Mutating a minibinder against the ribonuclease VapC

The binder covers a mostly helical surface of the bacterial ribonuclease VapC, where hydrophobic side chains lie among acidic and basic ones. All structures and binding outcomes described here come from computation, and none has been measured in an experiment.

The target sequence is: MKYFLDSNIVIYFIKGKFRKIGEKLEEHEKDIVIPSVVLAELEYGARNSSDYEKTISVYKAFFDLYPTAVFDKKSSVEYGKLRKILSSNGIIIGPNDMMIAATVLANDGTLITHNVEEFSRVEGLLIEDWTTECVVK

The starting binder, 74 residues long, is: MSDEEVIALVGREFRRTGSLERAIRLLRRELRRIGWSDEEIEEVASALSEAPPRSPLKFFWVLNDAVARVARRR

Backbone model:
């Protein structure tokens, strides 16, 4: 099973906010993957910080530990499928979140996020929240 | 060079070589270059040596936590 990290999980780990994240990362170390859209979000977050070079250096030190899953042709197929279902039900989720979910679905993975309410709207997406004891979905 | 850039540099050395000793030697050198005292440097180095990390993730986690802890007191 591959575990895909969202941006906030990466930030929480680096800041030391939830020790469970580090424990789970250690447990699944060879199965962690970072979606390329998450890298884009972290790049933007670093540019919004008070010190870009300081912030991006720590982010790079972390994400260089793991492979990247690009938003590729297979991801675009999954994106079309999930977006059609959401729109048919009148459900709105963020465009970056749709691309992250599509990347995870394209790779038969599990998404690691604290934003369970938003992502749970995506049909067939396996979700875990490593900031809690609960297994979600 | 910032504390965070030292973390990134030292993490790359550990990942590349698998050598805790080489990584700690680089850490001491670079923290000294950016003005850390011997006591501050040794606090971070001892966190790594007292419970030697066996993986690049654990190395990053221990190092980042120790640097953040010492930096807050500077």
């Amino acid at each position: 099973m591959k575990y895909f990290l969202d941006s906030n999980i990466v930030i929480y780990f680096i800041k030391g906010k939830f020790r469970k994240i580090g424990e789970k990362l250690e447990e699944h170390e060879k199965d962690i993957v970072i979606p390329s859209v998450v890298l884009a979000e972290l790049e933007y977050g670093a540019r919004n910080s008070s010190d870009y070079e300081k912030t991006i250096s720590v982010y790079k030190a972390f994400f260089d530990l793991y492979p990247t899953a690009v938003f590729d042709k297979k991801s675009s197929v999954e994106y079309g499928k999930l977006r059609k279902i959401l729109s048919s039900n009148g459900i709105i989720i963020g465009p970056n979140d749709m691309m992250i979910a599509a990347t995870v679905l394209a790779n038969d993975g599990t998404l690691i996020t604290h934003n369970v309410e938003e992502f749970s709207r995506v049909e067939g997406l396996l979700i875990e929240d490593w900031t809690t004891e609960c297994v979600v979905k | 060079m910032s504390d965070e850039e030292v973390i990134a540099l030292v993490g790359r050395e550990f990942r590349r070589t698998g050598s805790l000793e080489r990584a700690i030697r680089l850490l001491r050198r670079e923290l000294r270059r950016i003005g850390w005292s011997d006591e501050e440097i040794e606090e971070v180095a001892s966190a790594l040596s007292e419970a030697p990390p066996r993986s690049p993730l654990k190395f990053f986690w221990v190092l980042n936590d120790a640097v953040a802890r010492v930096a807050r007191r500077r």

In the starting model, the binder's fourth helix lays Leu57, Phe60 and Trp61 against the target around Phe13, while the binder's Asn64 hydrogen-bonds to the backbone of target Ile14. The binder's first helix meets the target near Lys54, Ser57 and Val58. Each mutant below carries one mutation, always in the binder, and is compared with the incumbent, the best design up to that point.

1. With Lys58→Ser, computed binding goes down. The lysine, in the fourth helix, only grazes target Glu26, whereas the serine makes a hydrogen bond to it. Binder Trp61 also gains contact with Glu26, but binder Leu57 loses its contact with target Glu29. The new hydrogen bond may be poor compensation for that loss and for removing a positive charge beside an acidic patch.

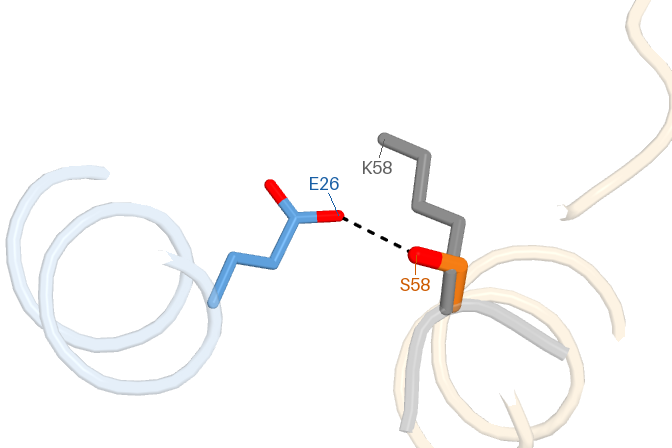
Lys58→Ser beside target Glu26, with the old side chain in gray, the new one in orange and target residues in blue. The close-ups each come from a single predicted structure, whose polar contacts are dashed; a bond that most other predictions lack is treated as absent in the text.

2. Trp61→Glu has a strongly negative predicted effect. In the incumbent, this fourth-helix tryptophan rests against target Phe13, Arg19, Gly22 and Glu23. The mutant cannot be placed reliably on the target, so its contacts are unknown. A glycine in a helix leaves room for a broad ring to lie flat, and glutamate probably fails to cover that space while bringing a negative charge toward Glu23.

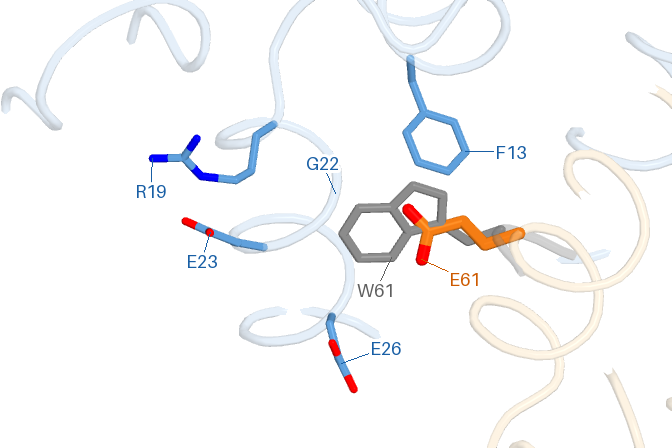
Trp61→Glu with target Phe13, Arg19, Gly22, Glu23 and Glu26.

3. Computed binding goes down for Ser55→Ala. The serine sits in the loop leading into the fourth helix and hydrogen-bonds to target Glu29. Alanine lacks the hydroxyl and only brushes that residue. A salt bridge appears between binder Lys58 and target Glu26, but apparently does not make up the difference.

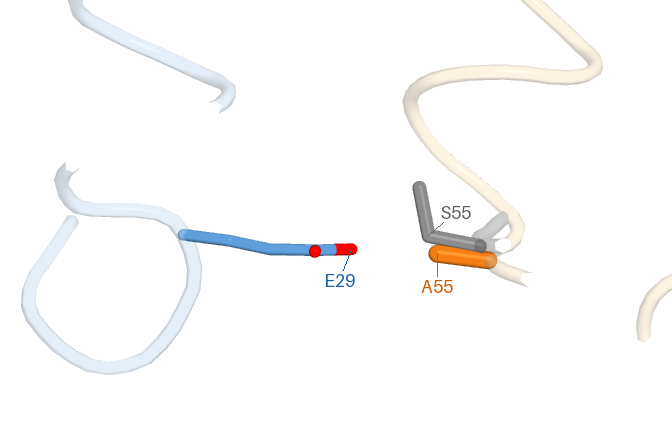
Ser55→Ala next to target Glu29.

4. Glu4→Asp sends computed binding sharply down. This first-helix glutamate lies against target Lys54 and Val58 and forms a salt bridge with the lysine. The mutant yields no dependable model of the complex. Aspartate keeps the charge but is one methylene shorter, which suggests that reach matters here.

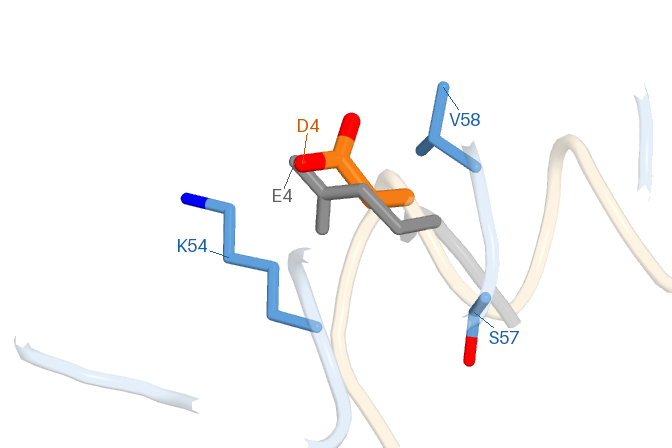
Glu4→Asp with target Lys54, Ser57 and Val58.

5. For Glu5→Thr, the predicted effect is about neutral. The glutamate, also in the first helix, sits near target Glu53, a potentially repulsive pairing. Threonine removes that charge and hydrogen-bonds to target Ser57, while binder Phe60 and Trp61 gain contacts with target Leu65 and Glu26, respectively. These contacts do not explain the lack of a gain, although threonine's modest helix propensity could offset them. The starting design remains the incumbent.

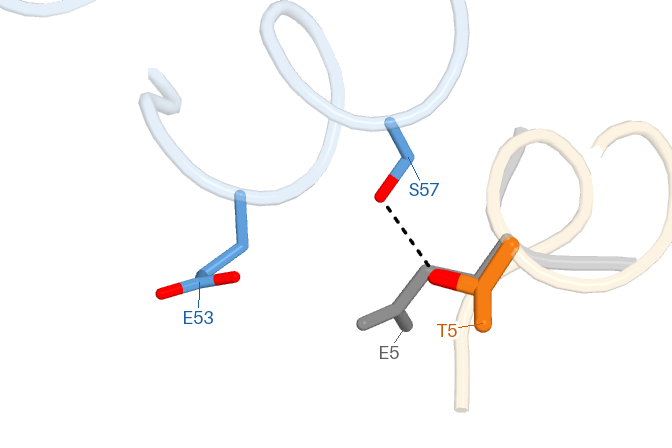
Ser57 and Glu53 of the target beside the Glu5→Thr mutation.

6. Computed binding goes down steeply with Trp61→Thr. The tryptophan's seat on target Phe13, Arg19, Gly22 and Glu23 is vacated, and no trustworthy bound arrangement emerges. Threonine is uncharged, so the result with glutamate is unlikely to reflect repulsion alone. Loss of the large ring is common to both mutants.

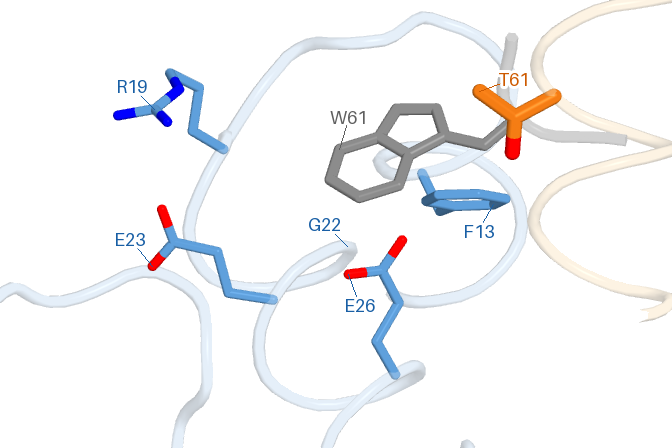
Trp61→Thr with target Phe13, Arg19, Gly22, Glu23 and Glu26.

7. The predicted effect of Ser2→Gln is negative. The serine, just ahead of the first helix, lightly touches target Lys54, while the glutamine has no persistent partner on the target. Binder Trp61 trades contact with target Glu23 for Glu26, and binder Phe60 picks up target Leu65. These shifts offer no clear cause. Serine often caps the start of a helix, so the cost may lie within the binder.

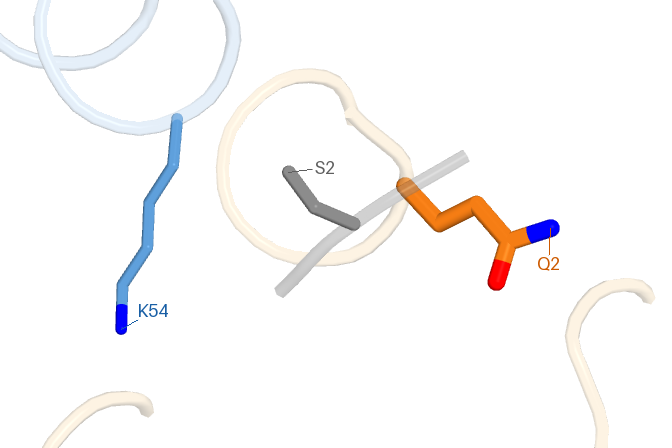
Ser2→Gln near target Lys54.

8. Leu57→Val takes computed binding down. In the fourth helix, both side chains contact target Phe13, Leu25, Glu26, Glu29 and Leu65. Binder Arg15 gains contact with target Asp64, and binder Lys58 with target Glu26, but the hydrogen bond from binder Ser55 to target Glu29 is lost. Having the same neighbors does not guarantee the same fit, and the shorter, β-branched valine probably fills this site less well.

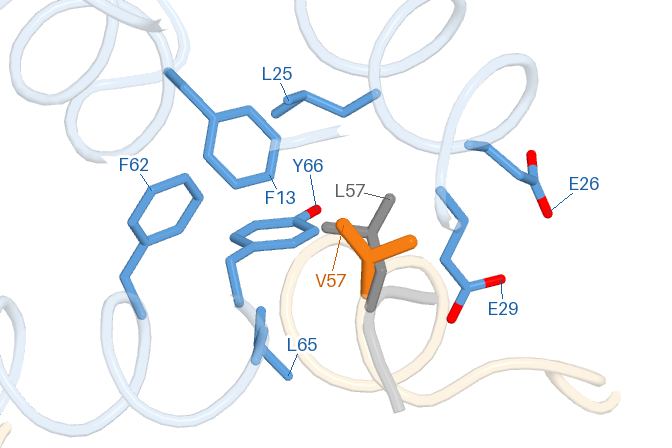
Leu57→Val among target Phe13, Leu25, Glu26, Glu29, Phe62, Leu65 and Tyr66.

9. Arg15→Asp has a negative predicted effect. From the first helix, the arginine just reaches target Ala61, Asp64 and Leu65, whereas the aspartate keeps no stable contact. Farther away, binder Ser55 and Leu57 both lose their hold on target Glu29. A long, positive side chain plausibly suits the neighborhood of Asp64 better than a short, negative one.

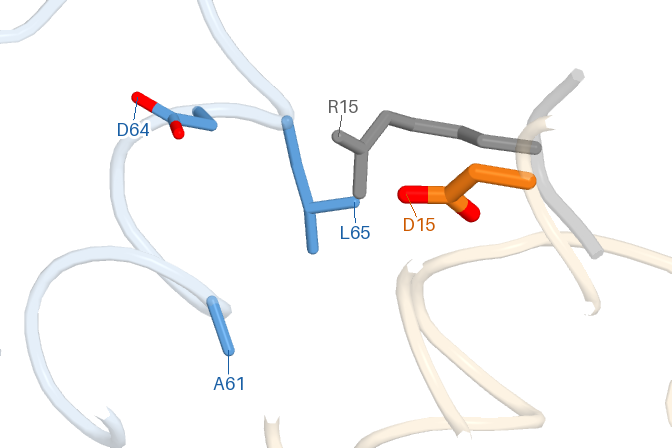
Arg15→Asp with target Ala61, Asp64 and Leu65.

10. With Glu5→Gln, computed binding goes up. Glutamine makes only light contact with target Glu53 and Ser57, but it removes the negative charge next to Glu53. Threonine did so too without a gain, so neutrality alone is not enough. Glutamine may succeed because it also preserves the length and helical preference of glutamate. This mutant becomes the incumbent, and Gln5 is carried forward.

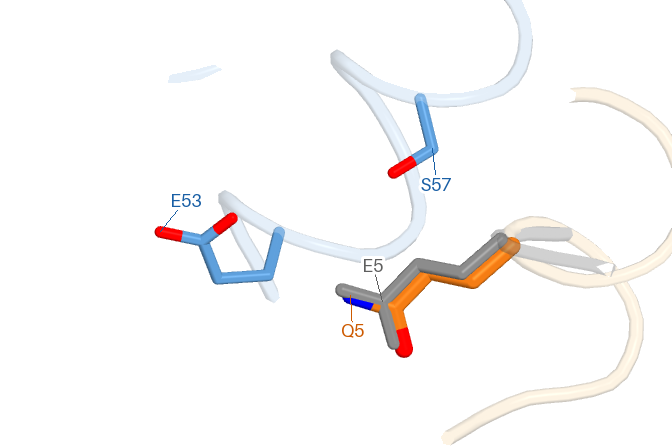
Glu5→Gln beside target Glu53 and Ser57.

11. The predicted effect of Arg15→Leu is strongly negative. The incumbent's arginine skims target Asp64 and Leu65, and the mutant has no reliably modelled position on the target. Leucine and aspartate both give up the arginine's reach and positive charge, which may account for both losses. The arginine's light contacts do not explain why this one is so large.

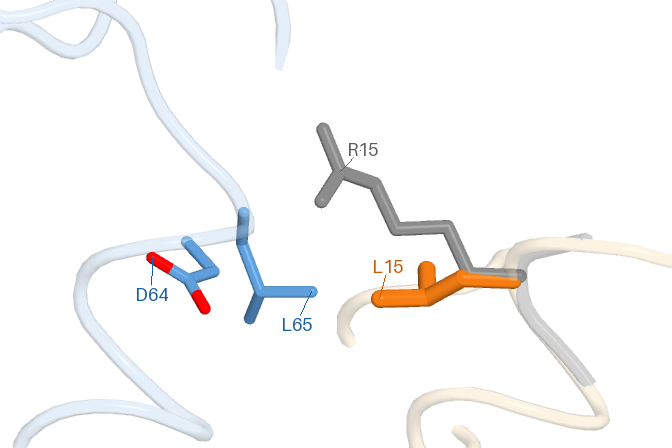
Arg15→Leu laid onto the earlier design's pose, with target Asp64 and Leu65.

12. Trp61→His drives computed binding far down. In the incumbent, the tryptophan spans target Phe13, Arg19, Gly22, Glu23 and Glu26. With histidine, the placement of the binder again becomes uncertain. A smaller, more polar aromatic ring is thus no substitute, and the site appears to need the broad surface of the indole.

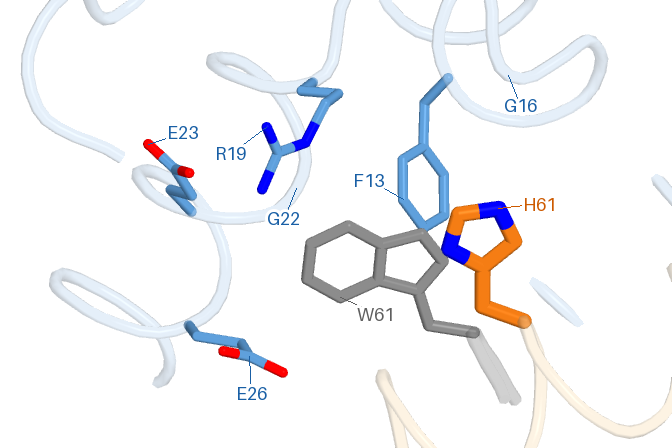
Trp61→His with target Phe13, Gly16, Arg19, Gly22, Glu23 and Glu26.

13. Computed binding goes down with Ser55→Lys. In place of the serine's hydrogen bond to target Glu29, the lysine lies against that residue and forms a salt bridge. On paper this is a good exchange, so the contacts do not explain the loss. An exposed salt bridge may return too little to pay for ordering a flexible side chain.

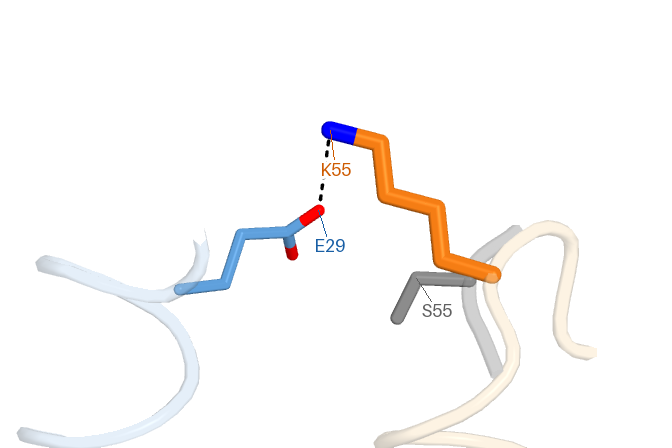
Ser55→Lys next to target Glu29.

14. For Ser55→Pro, the predicted effect is large and negative. Proline cannot donate the serine's hydrogen bond to target Glu29, and no credible complex is obtained. Alanine also lacks the hydroxyl but costs less, which points to an added backbone problem. A proline directly before the binder's Pro56 may distort the loop that positions the fourth helix.

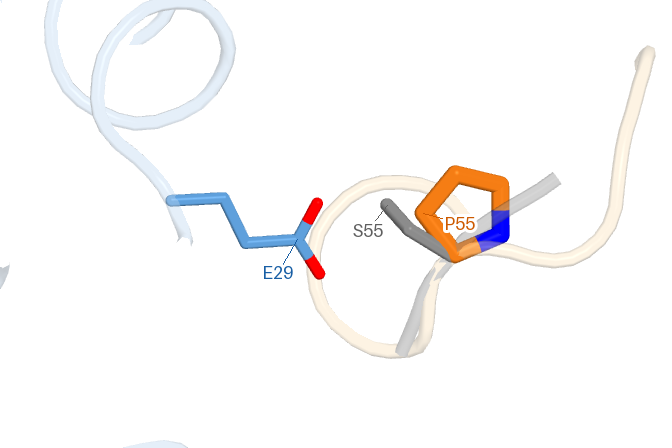
Ser55→Pro next to target Glu29.

15. Asp3→Pro has a positive predicted effect. Neither residue makes lasting contact with the target, so the interface offers no direct explanation. Position 3 begins the first helix, where proline is often well accommodated and might steady the backbone next to binder Glu4. The mutation also removes a negative charge. The new incumbent carries Pro3 and Gln5.

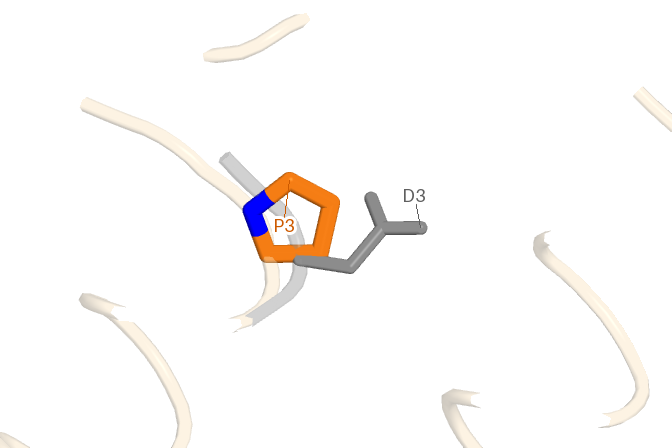
Asp3→Pro, with no target residue close enough to be drawn.

16. Ser55→Arg leaves computed binding essentially level. In this incumbent the serine only grazes target Glu29. Arginine rests against Glu29 and forms a salt bridge, but also approaches the positive charge of target Lys30. Meanwhile, binder Trp61 loses contact with target Glu26, and binder Lys58 is no longer close to the similarly charged target Arg19. Gains and losses may cancel. Because the background has changed, the comparison with lysine is imperfect. The incumbent keeps Ser55.

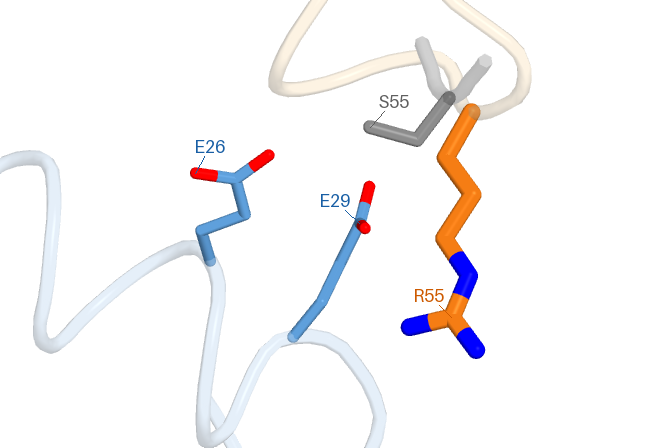
Ser55→Arg with target Glu26 and Glu29.

17. Computed binding goes a long way down for Glu4→Leu. Leucine contacts target Lys54 and Val58 just as the glutamate does, and binder Lys58 moves out of range of target Arg19, so the contacts give no obvious cause. The glutamate's salt bridge is not evident in this incumbent, but its charge may still complement Lys54. Together with the aspartate mutant, this suggests that both length and negative charge are needed.

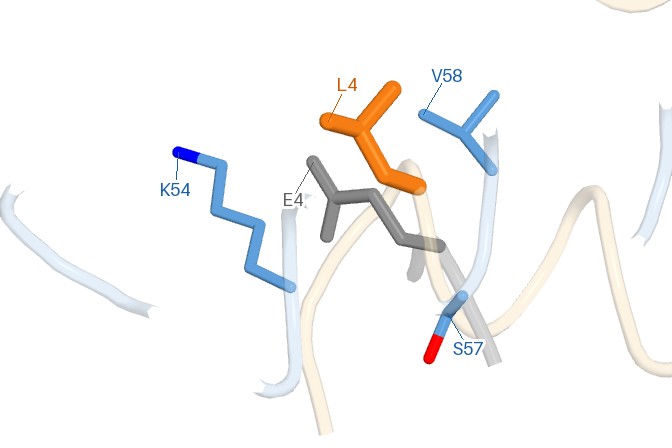
Glu4→Leu with target Lys54, Ser57 and Val58.

18. Ala8→Gly brings computed binding up. The first-helix alanine lightly touches target Ser57 and Ala61, and glycine retains only the slight contact with Ala61. One helical turn away, binder Arg12 gains a salt bridge with target Asp64. Glycine usually destabilizes a helix, but here removing the methyl group may let the helix settle into a better position against the target. This mutant becomes the incumbent.

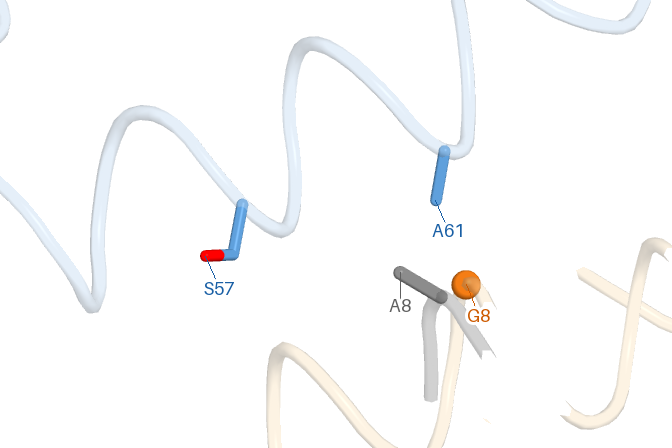
Ala8→Gly facing target Ser57 and Ala61.

The best design overall combines Asp3→Pro, Glu5→Gln and Ala8→Gly. Its predicted binding is far better than that of the starting design, and its interface is modelled with confidence.

The final sequence is: MSPEQVIGLVGREFRRTGSLERAIRLLRRELRRIGWSDEEIEEVASALSEAPPRSPLKFFWVLNDAVARVARRR

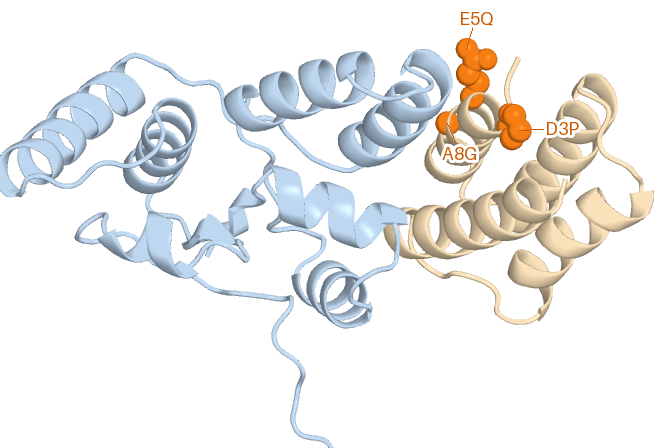
The whole final complex, with the target in pale blue, the binder in pale orange and the side chains that differ from the start as orange spheres.

Against this target, the predictions favor a core of large hydrophobic side chains on the binder's fourth helix. Leu57 fits against target Phe13, Leu25, Glu26 and Glu29, and also hydrogen-bonds to Glu29 through its backbone. Trp61 covers target Phe13, Arg19, Gly22 and Glu26. Every smaller replacement tried at these positions lowers computed binding. Binder Phe60 lies against target Phe13, Ile14, Val58, Ala61, Phe62 and Leu65, and binder Asn64 bonds to the backbone of Ile14, though neither was tested by mutation.

Around that core, the predictions favor a full-length glutamate at binder position 4, facing target Lys54 and Val58, and arginine at position 15, facing target Asp64, which also pairs with binder Arg12. Serine suits position 55 beside target Glu29, with arginine about equal, and the original Ser2 and Lys58 are preferred to the replacements tried. The predicted gains all come from the early part of the first helix: proline at position 3, neutral glutamine at 5 and glycine at 8. The changes to avoid are shrinking the core residues, altering Glu4 or Arg15, placing alanine, lysine or especially proline at position 55, and counting on an added hydrogen bond or salt bridge to raise predicted binding by itself.